# Side-chain replacements in a nanobody against a KH domain protein

Target, a KH domain-containing protein from the Terrabacteria group: MRDYEALVRTIITPLVKNEKALLIRQTNEGQRIIINIFAESDDIAVLIGRRGVIANALREVVSVAGKLDEEHVFLRFEALDENK

Starting nanobody: QVQLVESGGGLVQAGGSLRLSCAASGSIISIPVVGWYRQAPGKERELVAAIIIDWPPYYADSVKGRFTISRDNAKNTVYLQMNSLKPEDTAVYYCNFLVIQNKNKQGSLGMYWGKGTPVTVSS

The predicted pose of the binder on its target:
Amino acid sequence: MRDYEALVRTIITPLVKNEKALLIRQTNEGQRIIINIFAESDDIAVLIGRRGVIANALREVVSVAGKLDEEHVFLRFEALDENK
Amino acid sequence: QVQLVESGGGLVQAGGSLRLSCAASGSIISIPVVGWYRQAPGKERELVAAIIIDWPPYYADSVKGRFTISRDNAKNTVYLQMNSLKPEDTAVYYCNFLVIQNKNKQGSLGMYWGKGTPVTVSS
């Protein structure tokens, strides 16, 4: 199986300010693979983009990547810095 | 801004070959994903082939063994070599680039689509 966490890290690392706080974790939910992206709130906003345009592009990429393994791969975004 | 220029489509008899090209220009840091999609009349757009970073290429089952995707990073260009063409390959073909570009000294991600190049395969 391909390393989807490494793929996502390669693409999004140039986009974020605080890459040291960037955490990417795969979880399995039934037949689906979820790539969870944790970052500071400002970096999450960048990864989502205006009207969700960046997030949708990233979702398409992981969906296409999943086809190589016949897997359904999804993204989830989580902010780390509540009450910061 | 990024611009895509497609070429290489047209009319060809079944069994023939065509080579599609798509070149990106503009403010580009890198292009981690390139791909080709197609849309036949009355059908949804479908992924045909893709290259993700340095992973092995993806191909739809319907084109495996007949189509080859390749890229020339120096020219920011992706190609689709289409051999042994069949009438069911008739569609408008679209290139798709995922581009990392520099905006305000920060990386920015954009997804860009070509305008489409028609391919008709006659029997």

The site was a largely hydrophobic, helical surface of the target, running from L7, I11, P14 and L15 across I54, A57, L58 and V61 to V64, A65 and L68, with charged R2, E60 and K67 alongside. The nanobody met it with all three CDRs and with framework residues Y37 and L47. Numbering is sequential along each chain and follows no antibody scheme.

All structures and effects on binding were computed predictions, not measurements. Each variant was compared with the current lead, initially the starting nanobody.

## Y58K

Y58K sharply reduced predicted binding. In CDR2, Y58 had rested against target K67 and L68, and with lysine the complex could not be modelled reliably. Losing the ring and putting a positive charge near K67 may both have hurt.

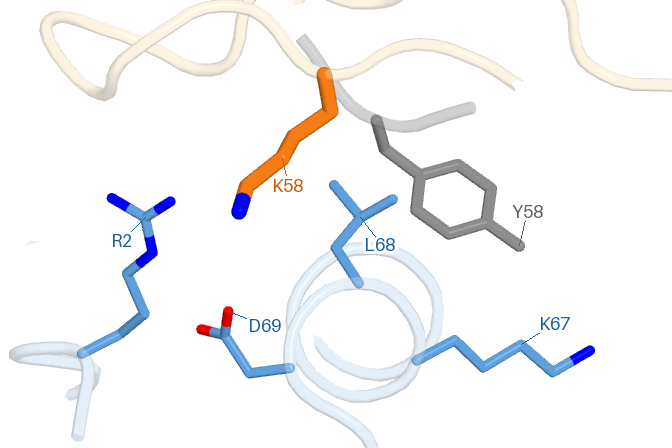
Y58K with target R2, K67, L68 and D69, showing the old side chain in gray, the new in orange and target residues in blue. Here and below, any dashes link polar atoms that lie close in one sampled model; the discussion ignores those that don't recur across predictions.

## P57V/Y58S

Predicted affinity fell steeply with P57V/Y58S. P57 had only grazed target L68, and valine found no consistent partner. Serine kept L68 but lost K67, while binder I53 left target L7. The two CDR2 replacements could not be judged separately here.

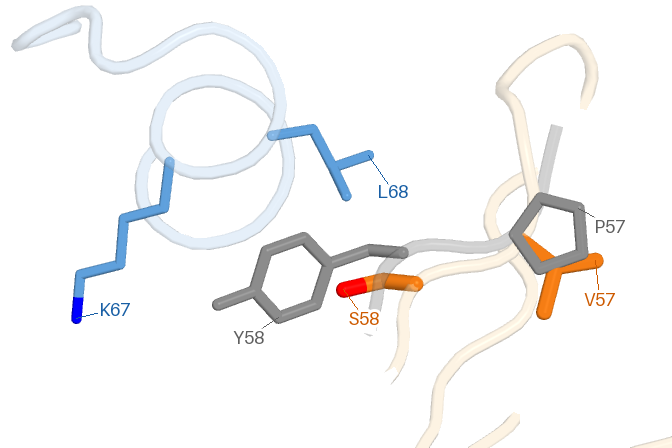
P57V/Y58S near target K67 and L68.

## W55E/Q106L

W55E/Q106L was computed to be highly unfavorable, and no dependable binding geometry emerged. W55 in CDR2 had nestled among target R2, Y4, L7, A65 and L68, a mostly nonpolar setting that would probably suit a carboxylate poorly. However, leucine also removed the CDR3 side chain that had hydrogen-bonded to the backbone of target L15.

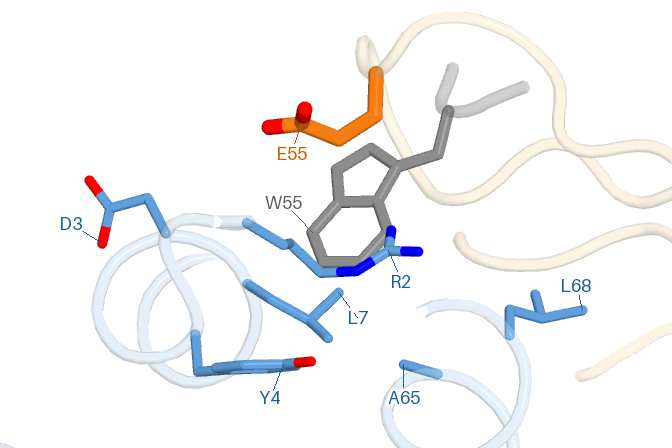
W55E among target R2, Y4, L7, A65 and L68.

## L98W

With L98W, predicted binding was much weaker. The CDR3 leucine had touched target I11 and V61, whereas tryptophan lay against A57, E60 and V61. Binder Y37 lost its hydrogen bond to E60 and binder M111 lost A57, suggesting that the bulky indole crowded its neighbors.

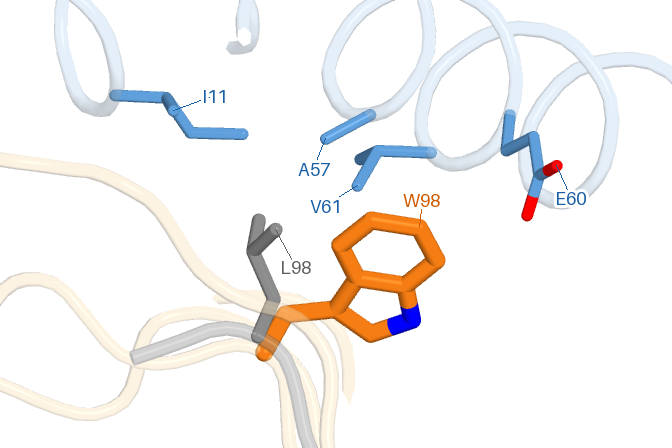
L98W with target I11, A57, E60 and V61.

## P56V/L109V

P56V/L109V caused a large decrease in predicted affinity. L109 in CDR3 had bridged target I11, L15, I54 and L58, but the shorter valine reached only L15 and I54. In CDR2, V56 merely brushed target R2 and L68, where proline had sat against R2, and binder I53 lost target T10. Poorer hydrophobic filling or a looser CDR2 could each have contributed.

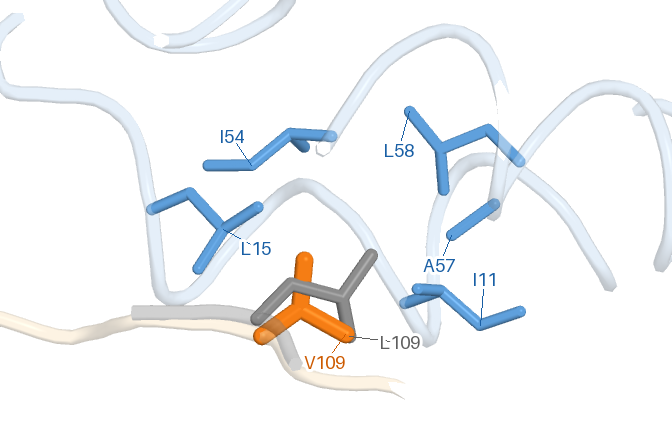
L109V with target I11, L15, I54 and L58.

## I52V/G107N

Predicted binding improved with I52V/G107N, which became the current lead. In CDR3, asparagine preserved a hydrogen bond to the backbone of target P14 and added contact with L15. In CDR2, the smaller V52 kept target L7 but gave up V64 and A65, and binder I53 lost T10. The added L15 contact may have helped, although neither replacement was tested alone.

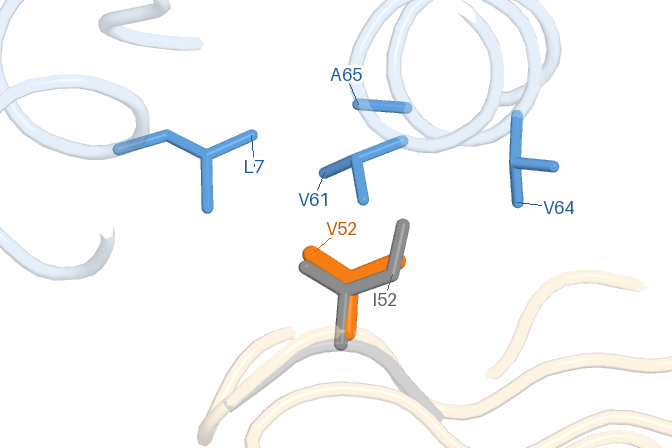
I52V with target L7, V61, V64 and A65.

## P32I/W55H

P32I/W55H left predicted binding far weaker. Isoleucine in CDR1 touched target I11, as proline had. Histidine retained target R2, L7 and L68 but lost Y4 and A65, so the smaller, more polar ring plausibly filled this pocket less well. Nearby, binder V52 regained target V64 and I53 lost L7.

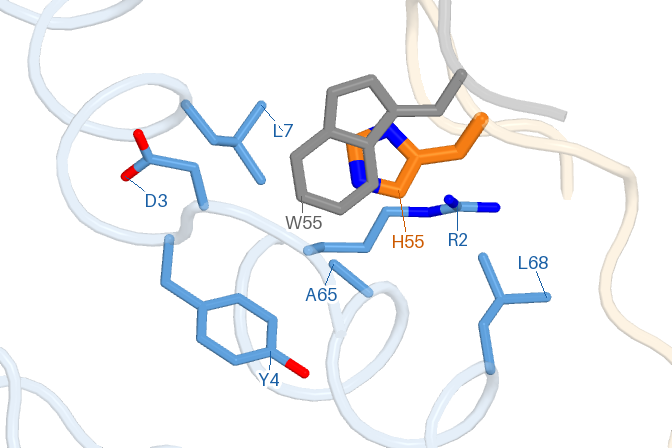
W55H among target R2, Y4, L7, A65 and L68.

## V52G

V52G was computed to be strongly unfavorable, leaving the nanobody's placement uncertain. Glycine removed the side chain that had met target L7 and may have made CDR2 more flexible. Isoleucine and valine had both fitted, so the position appeared to need some aliphatic bulk.

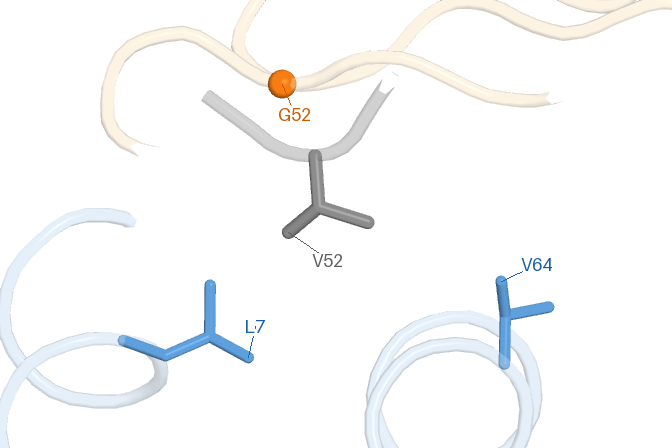
V52G near target L7 and V64.

## Y58N

Predicted affinity decreased greatly with Y58N. Asparagine held target L68 but not K67, and the losses spread: binder L47 left K67, W55 left L68 and P56 left R2. The tyrosine ring seemed to support the packing around it.

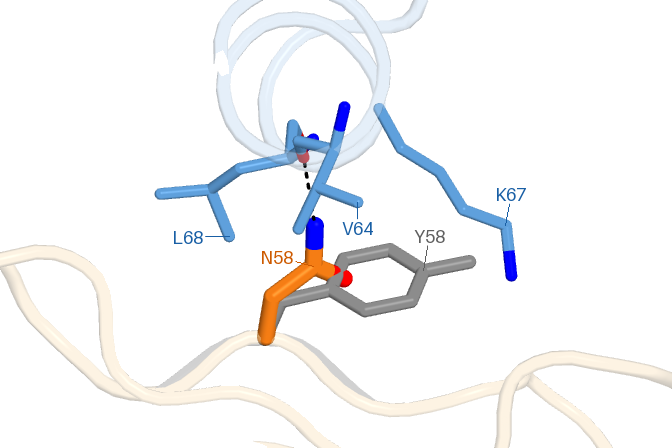
Y58N with target V64, K67 and L68.

## Y58H/N107S

Y58H/N107S also reduced predicted binding substantially. Serine reproduced asparagine's contacts with target P14 and L15, whereas histidine kept L68 and lost K67. In the framework, L47 came away from target V64 and K67, and Y37 lost its bond to E60. That pattern pointed toward position 58 without isolating it.

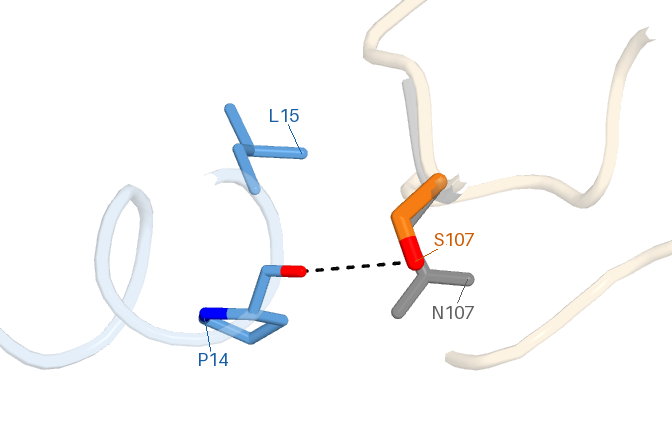
N107S beside target P14 and L15.

## W55Y/P57E

For W55Y/P57E, predicted binding was weaker. Tyrosine kept target R2, L7, A65 and L68 and hydrogen-bonded to the backbone of D3, but lost Y4, while binder I53 lost L7. Glutamate, like proline, only skimmed target L68. The new hydrogen bond did not make the pair favorable, and the cost could have come from either replacement.

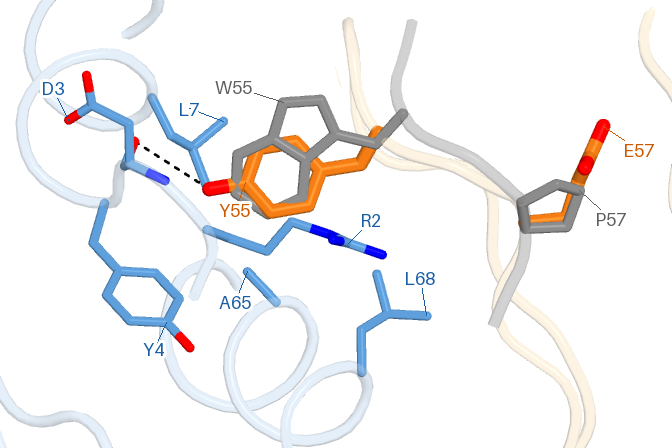
W55Y/P57E with target R2, D3, Y4, L7, A65 and L68.

## Y58S

Y58S alone produced a large drop in predicted affinity. Serine again touched only target L68. Binder L47 shifted from K67 to L68, W55 lost L68 and Y37 no longer bonded to E60. Since no valine at 57 was needed for this drop, losing the tyrosine could have been enough to explain the earlier P57V/Y58S result.

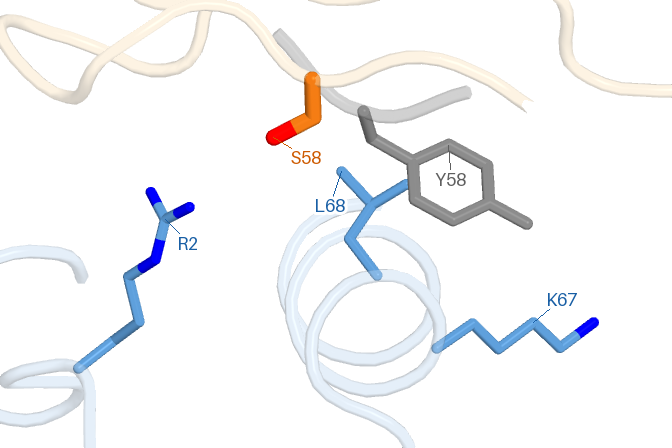
Y58S with target R2, K67 and L68.

## V33L/W55F

Predicted affinity increased with V33L/W55F, and both replacements were carried forward. Phenylalanine preserved all of tryptophan's partners on the target, including Y4, and leucine in CDR1 stayed on V61. Binder V52 gained target V64, and L98 and L109 gained A57, although I53 lost L7. The pair may have let the nanobody settle more closely against the helix, but the credit could not be divided.

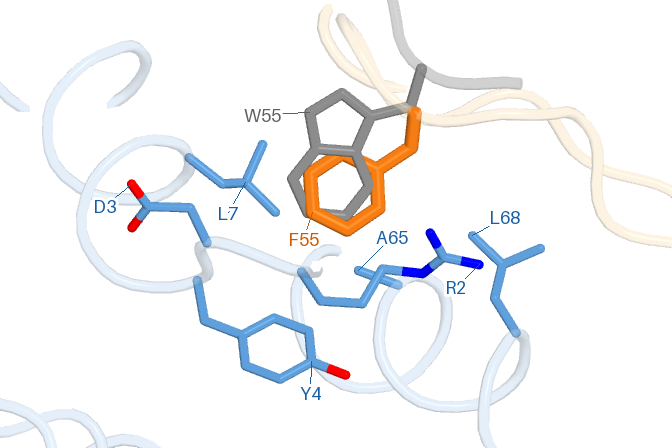
W55F among target R2, Y4, L7, A65 and L68.

## L98V

L98V made predicted binding stronger and gave the next lead. Valine kept target V61 and relinquished A57, while binder L33 gained E60. Taken with the tryptophan result, this suggested that space here was tight and that a compact side chain left room for its neighbors.

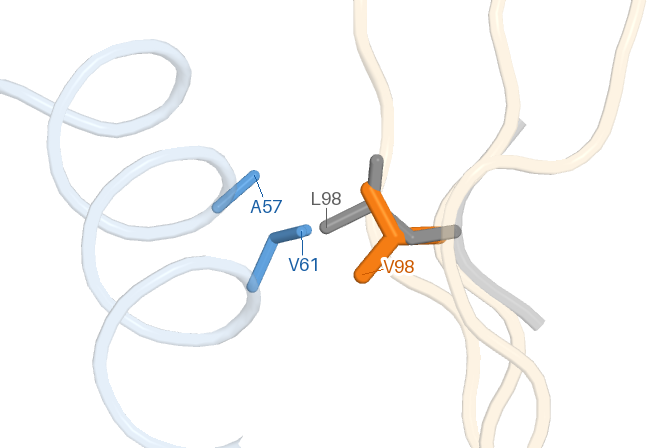
L98V with target A57 and V61.

## S108N

Predicted binding was essentially unchanged by S108N, which was not kept. Both serine and asparagine made only glancing contact with target L15 and I54, consistent with a peripheral CDR3 position.

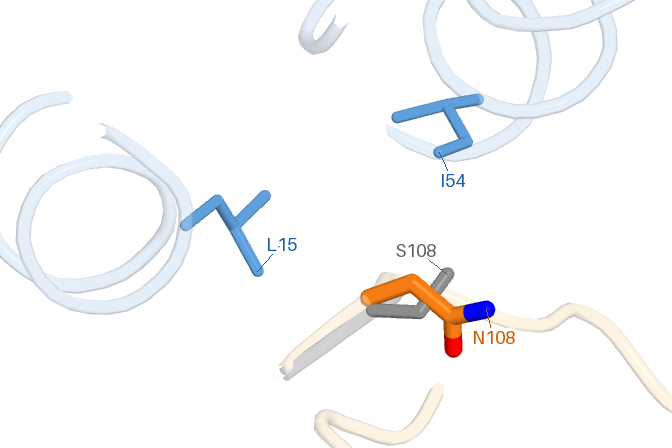
S108N near target L15 and I54.

## P32Q

P32Q made little difference to predicted affinity, so the current lead stood. Glutamine retained target I11 but lost proline's contact with V61, and binder F55 lost Y4. The contacts did not explain why these losses cost so little.

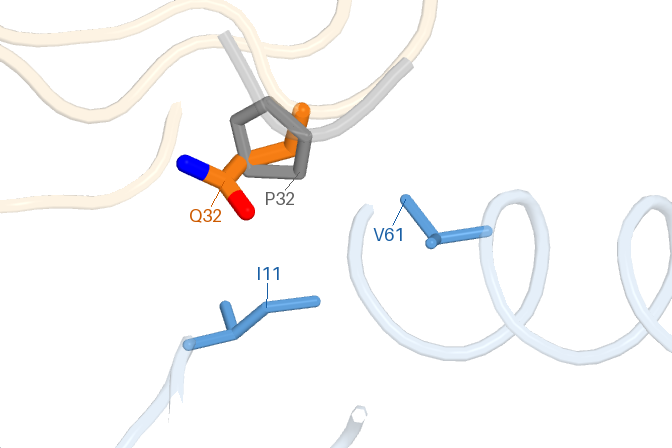
P32Q with target I11 and V61.

## What the predictions favor

The best design carried V33L/I52V/W55F/L98V/G107N. Its interface was modelled with confidence, and its predicted binding was far stronger than that of the starting nanobody.

Final nanobody: QVQLVESGGGLVQAGGSLRLSCAASGSIISIPLVGWYRQAPGKERELVAAIVIDFPPYYADSVKGRFTISRDNAKNTVYLQMNSLKPEDTAVYYCNFVVIQNKNKQNSLGMYWGKGTPVTVSS

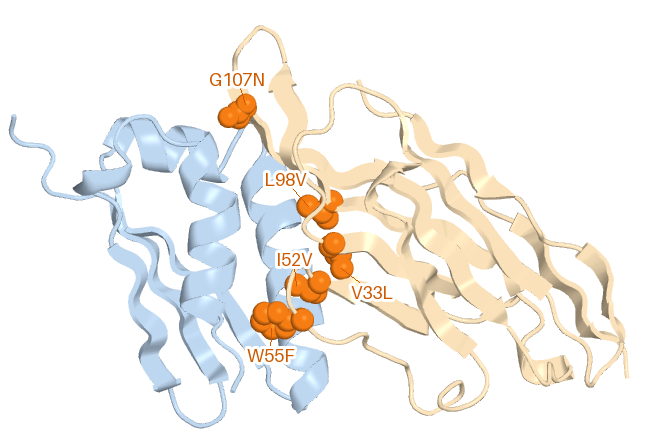
The final complex, with the target in pale blue, the nanobody in pale orange and side chains differing from the start as orange spheres.

The predictions favored close-fitting hydrophobic coverage, anchored by two aromatic residues in CDR2. Binder position 58 called for tyrosine against target K67 and L68. Position 55 suited a nonpolar ring, phenylalanine or tryptophan, in the pocket formed by target R2, Y4, L7, A65 and L68.

Aliphatic side chains covered the middle of the site. In the best design, binder V52 met target L7, V64 and A65, L33 and a compact V98 shared V61, and L109 spanned I11, I54, A57 and L58. Hydrogen bonds from binder Y37 to target E60 and from N107 to the backbone of P14 completed the interface, while binder positions 32 and 108 tolerated the polar replacements tried.

The predictions argued against replacing Y58, adding bulk at 98 or removing the side chain at 52. Charged or polar residues at 55 and a shorter side chain at 109 also looked unfavorable, though that evidence came only from paired replacements.